Scientist: The target is acyl carrier protein from Alteromonadales.

Target sequence: MPAQQTLIEAFAVALEIEPQEVVDSLTYSEHPKWDSTAHMILVAQLEADFDVMFEIDDIIDMSSVKKAKEILTKYQPSLSFDG

Starting binder: SPPSKEERIEESLERLASLHRFLRSFAEAGLTEEGEEELKRELRRRFGVKSPRSLEKLVKYARRLQ

Predicted complex (target, then binder):
């Protein structure tokens, strides 16, 4: 499951959290380790891992793991985050 | 030769750092109502920000940098 695993690893590394915490409902507003510095690292990691360049509006809208998957799918419609 | 993953990460971080430095420069000047409108105009022009909601969130973030 390369896309799902890639996404989970990017979140875990950028936020310094366990992979098991990376669930669709994880949100910026609810997790103390998801601060503005971590957000910038996360975006950069995702851009590199998926070879995309997010518009600023999408970067701002990326407020949860579920949103991140939706946004990535907009840029790469063939992605699947379910194995 | 295409950039490595590490180079792509650095390029992305520099792009985001450029936005952050831009926001900080306005915050250090002391944001007035006129200054916030100028910031919104520059965010549209320089960074391609389209959504009014995004502009308001960026202005709110800039206030926290003061």
């Amino acid at each position: 499951m390369p896309a799902q695993q890639t996404l989970i690893e990017a979140f875990a590394v950028a936020l310094e959290i366990e992979p098991q915490e990376v669930v669709d409902s994880l949100t910026y507003s609810e997790h103390p380790k998801w601060d503005s510095t971590a957000h910038m690292i996360l975006v950069a990691q995702l851009e590199a891992d998926f070879d995309v360049m997010f518009e600023i509006d999408d970067i701002i809208d990326m407020s949860s793991v579920k949103k991140a998957k939706e946004i990535l799918t907009k840029y790469q419609p063939s992605l699947s985050f379910d194995g | 030769s295409p950039p490595s993953k590490e180079e792509r990460i650095e390029e992305s971080l520099e792009r985001l750092a450029s936005l952050h430095r831009f926001l900080r420069s306005f915050a250090e000047a002391g944001l007035t109502e006129e200054g916030e409108e100028e910031l919104k105009r520059e965010l549209r022009r320089r960074f391609g920000v389209k959504s009014p909601r995004s502009l308001e969130k960026l202005v709110k973030y800039a206030r926290r940098l003061q």

All structures and outcomes here come from computational predictions, and none is measured.

What does S12→A + R15→E do to the binder?

Colleague: It is predicted to impair binding severely, and no reliable pose emerges. In the parent, S12 hydrogen-bonds to target E47 and R15 forms a salt bridge with it. Removing both and placing an acid near E47 probably swaps attraction for repulsion.

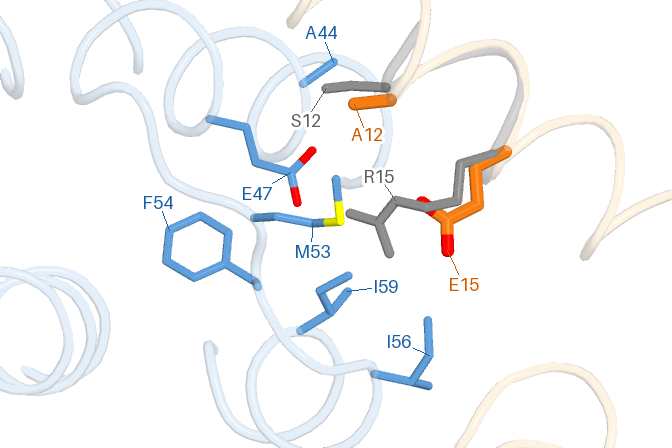
S12→A + R15→E is overlaid on the parent's pose near target E47 and F54, with old side chains gray, new ones orange and target residues blue. Only one of the repeated predictions is pictured each time, with dashes for its possible hydrogen bonds; a bond that most other predictions lack is treated as absent in the text.

Scientist: What about R8→W + Y61→H?

Colleague: This is expected to reduce affinity greatly. The binder sits differently: R8 lies against target A48, whereas W8 settles among target Y28, W34 and H39. Binder position 61 moves from target S36 to E47 and A48.

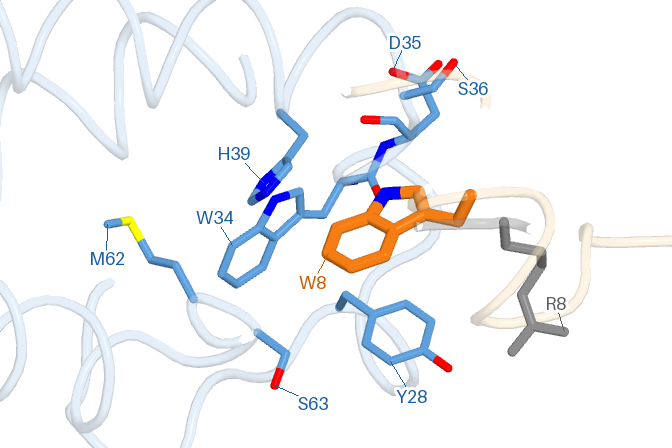
R8→W is shown near target Y28, W34 and H39, with the parent overlaid on the mutant's pose.

Scientist: And H20→D + K57→E + Y61→E?

Colleague: That mutant is predicted to improve binding and becomes the parent. Binder E57 still rests on target I60, while D20 and E61 make no lasting contact. Elsewhere, binder R8 gains a salt bridge to target D51. That may help, but no single substitution can take the credit.

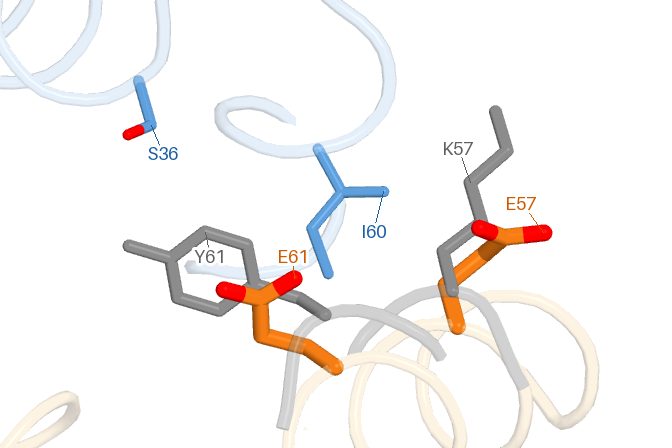
K57→E and Y61→E are shown with target S36 and I60.

Scientist: How does S12→T + E34→G compare?

Colleague: Predicted affinity is about the same, so the parent stays. Threonine keeps the hydrogen bond to target E47 and, with its extra methyl, also reaches target V43. Binder R15 loses its bond to the target's F54 backbone, and binder position 34 remains off the interface.

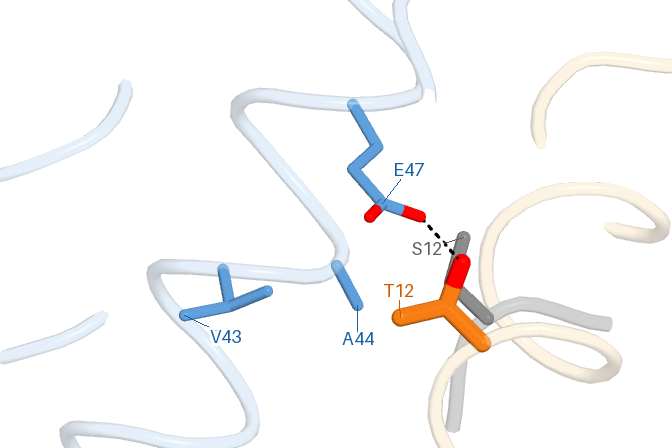
S12→T is shown beside target V43, A44 and E47.

Scientist: What happens with I9→M + F47→L?

Colleague: Expected affinity hardly changes, and neither is kept. Methionine covers target A44, Q45 and A48 just as isoleucine does, and binder L47 makes fuller contact with target I56. Binder K50 loses its salt bridge to target E55 without evident net cost.

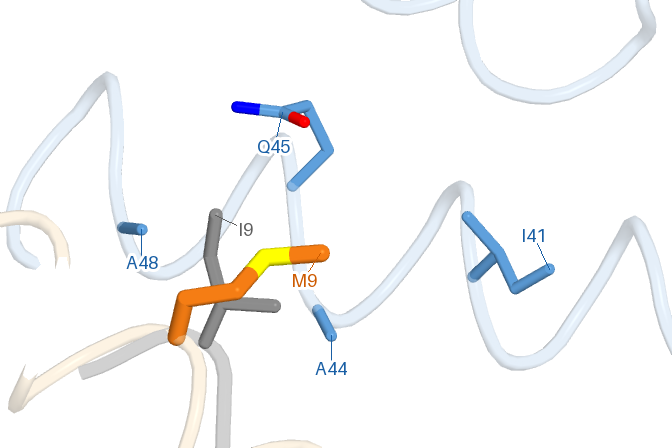
I9→M appears with target A44, Q45 and A48.

Scientist: And V49→I + L58→F?

Colleague: The pair is predicted to impair binding strongly. Binder I49, in the loop, still meets target I56, and F58 now spans target I56 and I60. Binder K50, S54 and E57 each lose a contact, suggesting that the added bulk displaces its neighbours.

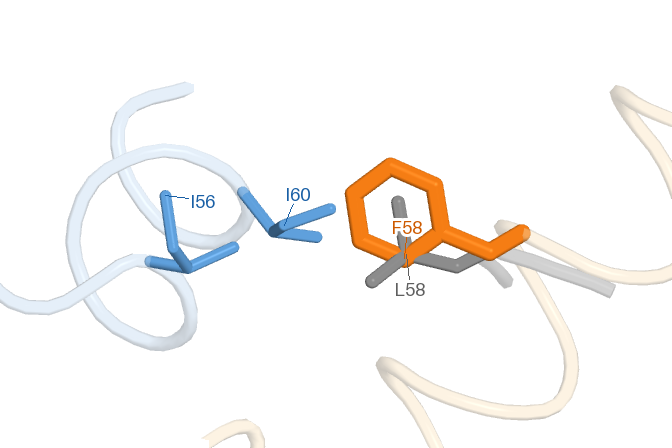
L58→F is drawn against target I56 and I60.

Scientist: What does K50→N + R53→M do?

Colleague: It is expected to reduce affinity sharply. Binder N50 keeps the backbone hydrogen bond to target D57 but cannot form the salt bridge with E55, and M53 loses a glancing contact with target D61. Removing positive charge beside these acids is a plausible cause, although that bridge seems dispensable in the I9→M + F47→L mutant.

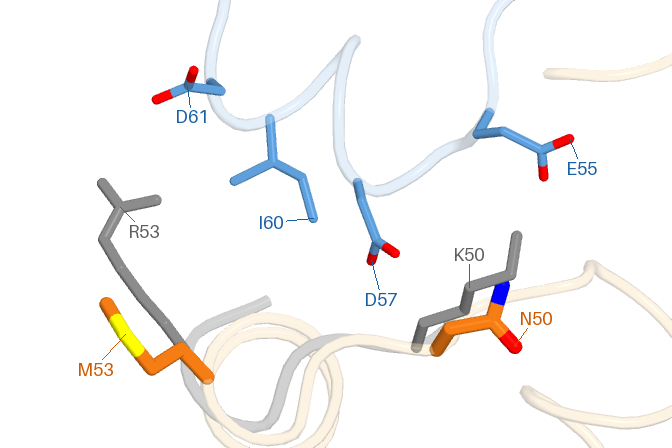
K50→N + R53→M is shown near target E55, D57 and D61.

Scientist: Suppose it is K5→N + K50→N instead?

Colleague: Again, a large reduction in affinity is predicted. Salt bridges to target D49 and E55 both disappear, and binder N5 only grazes the surface. Short, neutral asparagine seems a poor replacement for lysine opposite these acids.

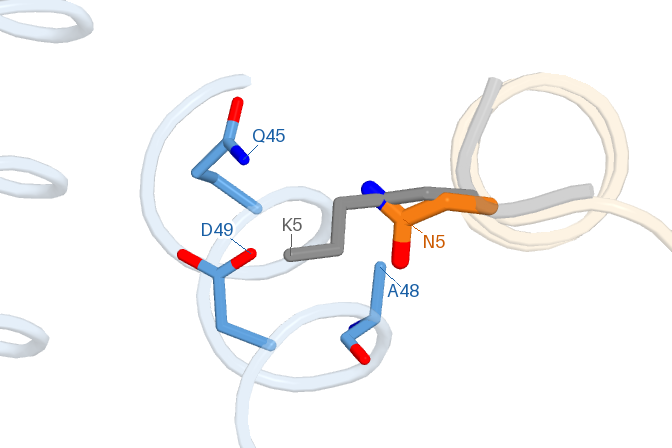
K5→N appears beside target Q45, A48 and D49.

Scientist: What about K5→N + S12→N + V49→H?

Colleague: These are predicted to impair binding badly, leaving no dependable pose. The parent's residues engage target D49, E47 and I56, respectively, so several parts of the interface change at once and the blame cannot be assigned.

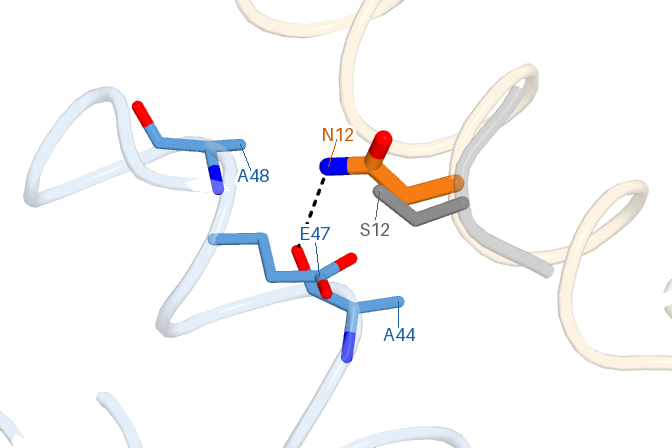
S12→N is shown with target A44, E47 and A48.

Scientist: And R8→K + L16→I + V49→S?

Colleague: Expected affinity falls steeply, and the binder's placement is uncertain. In the parent, R8 bonds to target D51 and the E47 backbone, L16 covers target M40 and V43, and V49 meets target I56. Lysine offers fewer hydrogen bonds, isoleucine branches differently and serine is polar, so any could contribute.

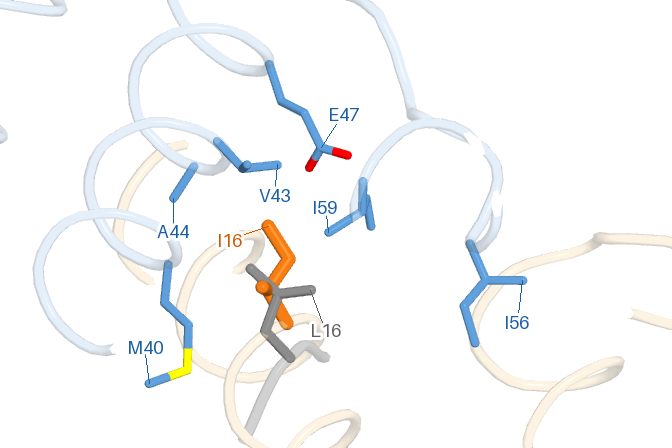
L16→I is drawn near target M40, V43 and I59.

Scientist: How does K5→L + R8→Y fare?

Colleague: It is predicted to impair binding greatly. Both new side chains touch target A48, and tyrosine hydrogen-bonds to target D51, but the salt bridges to D49 and D51 are gone. Neutral contacts apparently cannot replace charge pairing at this acidic edge.

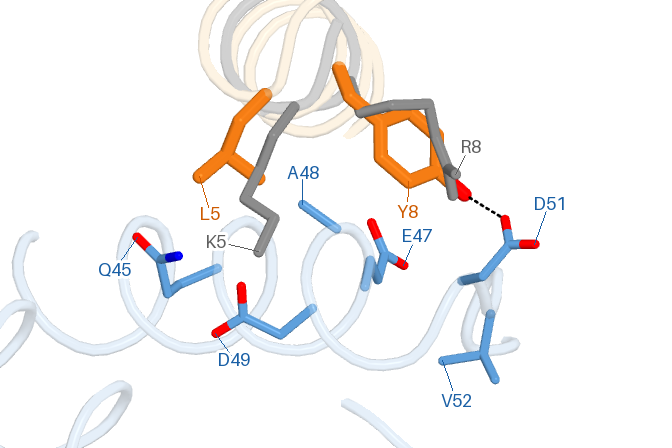
K5→L + R8→Y appears with target A48, D49 and D51.

Scientist: What of S12→T + S18→A + R53→K?

Colleague: Binding is predicted to stay much the same, and the parent stands. Binder T12 again adds contact with target V43, A18 has no stable partner, and K53 keeps both the positive charge and the faint contact with target D61.

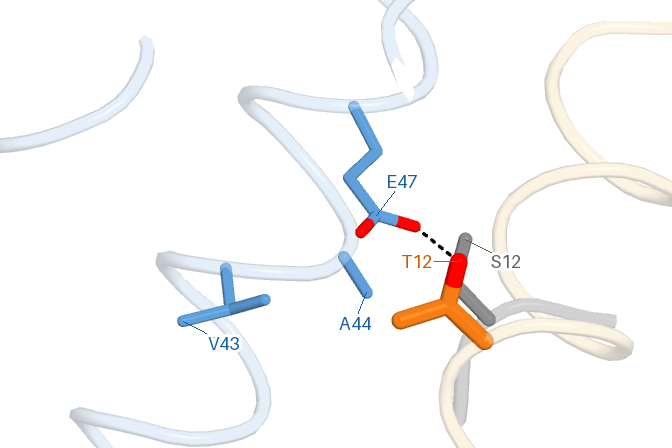
S12→T is drawn with target V43, A44 and E47.

Scientist: And I9→M + L16→M + R53→L?

Colleague: This mutant is expected to reduce affinity. Binder M16 reaches further, to target I59, but M9 lacks the contact with target A48, and L53 no longer brushes target D61. Since I9→M is tolerated in another mutant, the altered shape at 16 or lost charge at 53 seems the likelier cause.

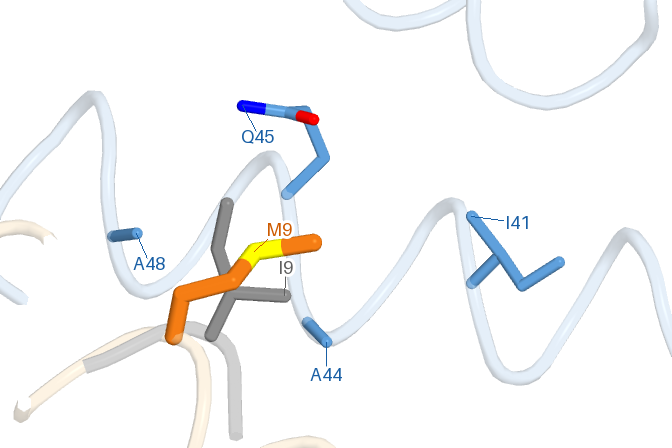
I9→M is shown near target A44, Q45 and A48.

Scientist: What happens with R8→L + L16→H?

Colleague: The prediction is severely impaired binding. Binder L8 still touches target A48 but gives up the bonds to D51 and the E47 backbone. Binder H16 gains a hydrogen bond to target E47, yet puts a polar ring among target M40, V43 and I59, which may be costly.

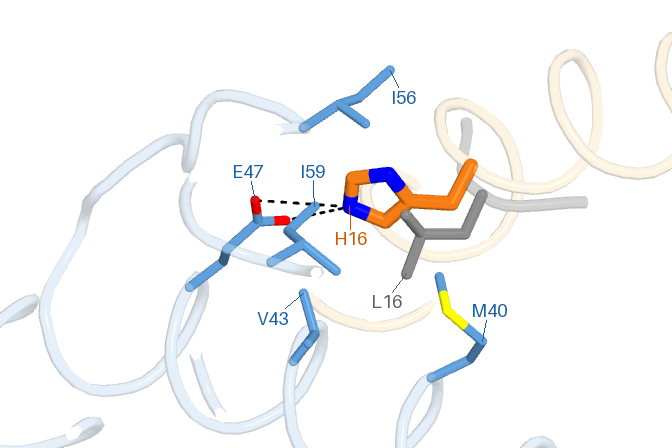
L16→H appears among target M40, V43, E47 and I59.

Scientist: How about S12→A + S54→A?

Colleague: Together they are expected to reduce affinity a great deal. Both alanines stay in contact, but the hydrogen bonds to target E47 and D57 vanish with the hydroxyls. Covering those carboxylates while removing their partners probably explains the loss.

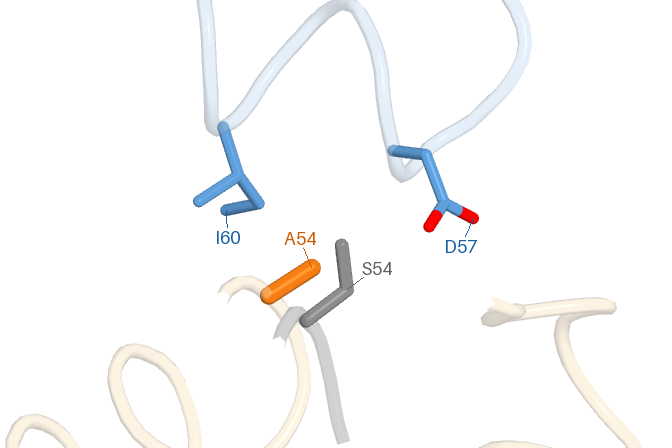
S54→A is shown beside target D57 and I60.

Scientist: And S12→T + E57→I?

Colleague: This pair is expected to enhance affinity, and the mutant becomes the parent. Binder T12 keeps its bond to target E47 and adds V43, while I57 replaces an acid with a hydrophobic side chain against target I60. The other S12→T mutants show no gain, which points toward I57, though it is never tested alone.

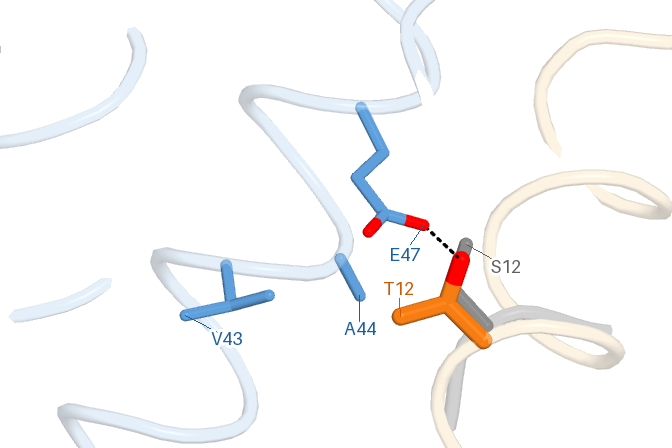
S12→T appears against target V43, A44 and E47.

Scientist: What does K5→D + S54→F do?

Colleague: It is predicted to impair binding drastically, with no trustworthy pose. Aspartate probably repels target D49, the lysine's partner, and bulky phenylalanine cannot supply serine's hydrogen bond to target D57.

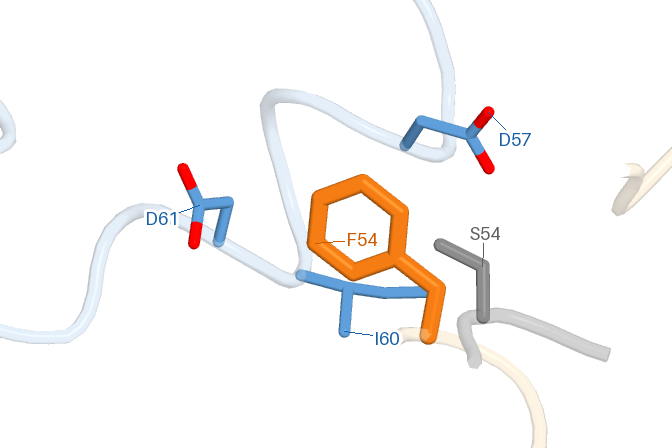
S54→F is drawn near target D57, I60 and D61.

Scientist: What about I9→R + S18→A + R53→E?

Colleague: A large drop in affinity is expected. Binder R9 retains contact with target A44 but not A48, and nearby K5 and R8 lose their bonds to target D49 and the E47 backbone, respectively. Arginine may unsettle this end of the helix, while binder E53 may repel target D61. Binder A18 stays off the interface.

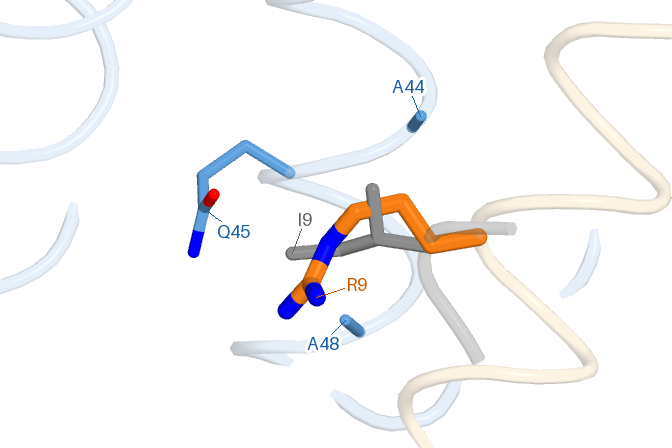
I9→R is shown with target A44, Q45 and A48.

Scientist: And L19→M + P52→E?

Colleague: Predicted binding is essentially unchanged, so neither is carried forward. Methionine rests on target I56 as leucine does, and binder E52 has no consistent contact. Binder R53 gains a salt bridge to target D61 without clear benefit.

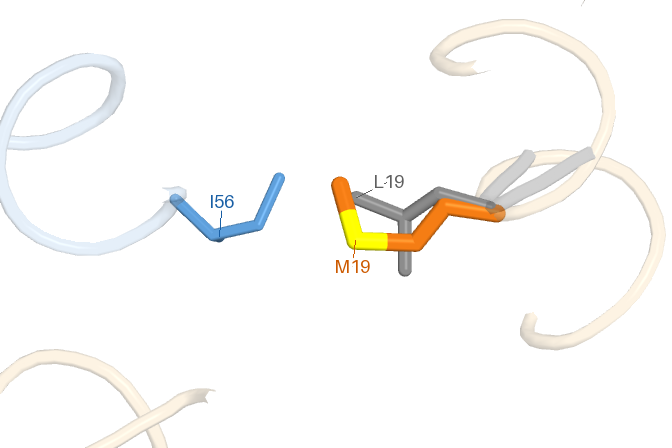
L19→M appears beside target I56.

Scientist: Which design is best overall?

Colleague: The one carrying S12→T + H20→D + K57→I + Y61→E relative to the start. It is predicted to improve binding, and its interface is modelled with confidence.

Its sequence: SPPSKEERIEETLERLASLDRFLRSFAEAGLTEEGEEELKRELRRRFGVKSPRSLEILVKEARRLQ

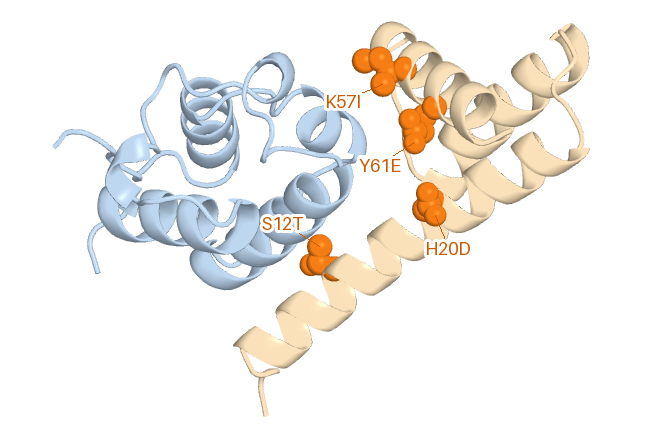
The final complex shows the target in pale blue and the binder in pale orange, with side chains that differ from the start as orange spheres.

Scientist: So what does this target want from a binder?

Colleague: The predictions favor a hydrophobic centre bordered by partners for the target's acids. Binder I9, L13 and L16 cover the target helix bearing M40, V43, A44 and A48. Binder L19 and V49 meet target I56, while I57 and L58 meet target I60. Aliphatic side chains suit these positions, and methionine appears tolerable at 9 and 19.

Around that centre, they favor positive charges at binder 5, 8, 15 and 50, facing target D49, D51, E47 and E55, respectively. Small hydroxyl side chains at binder 12 and 54 bond to target E47 and D57, and the backbone of binder K50 and S51 also holds D57.

They disfavor removing or reversing those charges, dropping both hydroxyls, putting polar residues at binder 9, 16 or 49, and adding aromatic bulk at 8, 54 or 58. Because the substitutions come in combinations, each single-position preference remains an inference.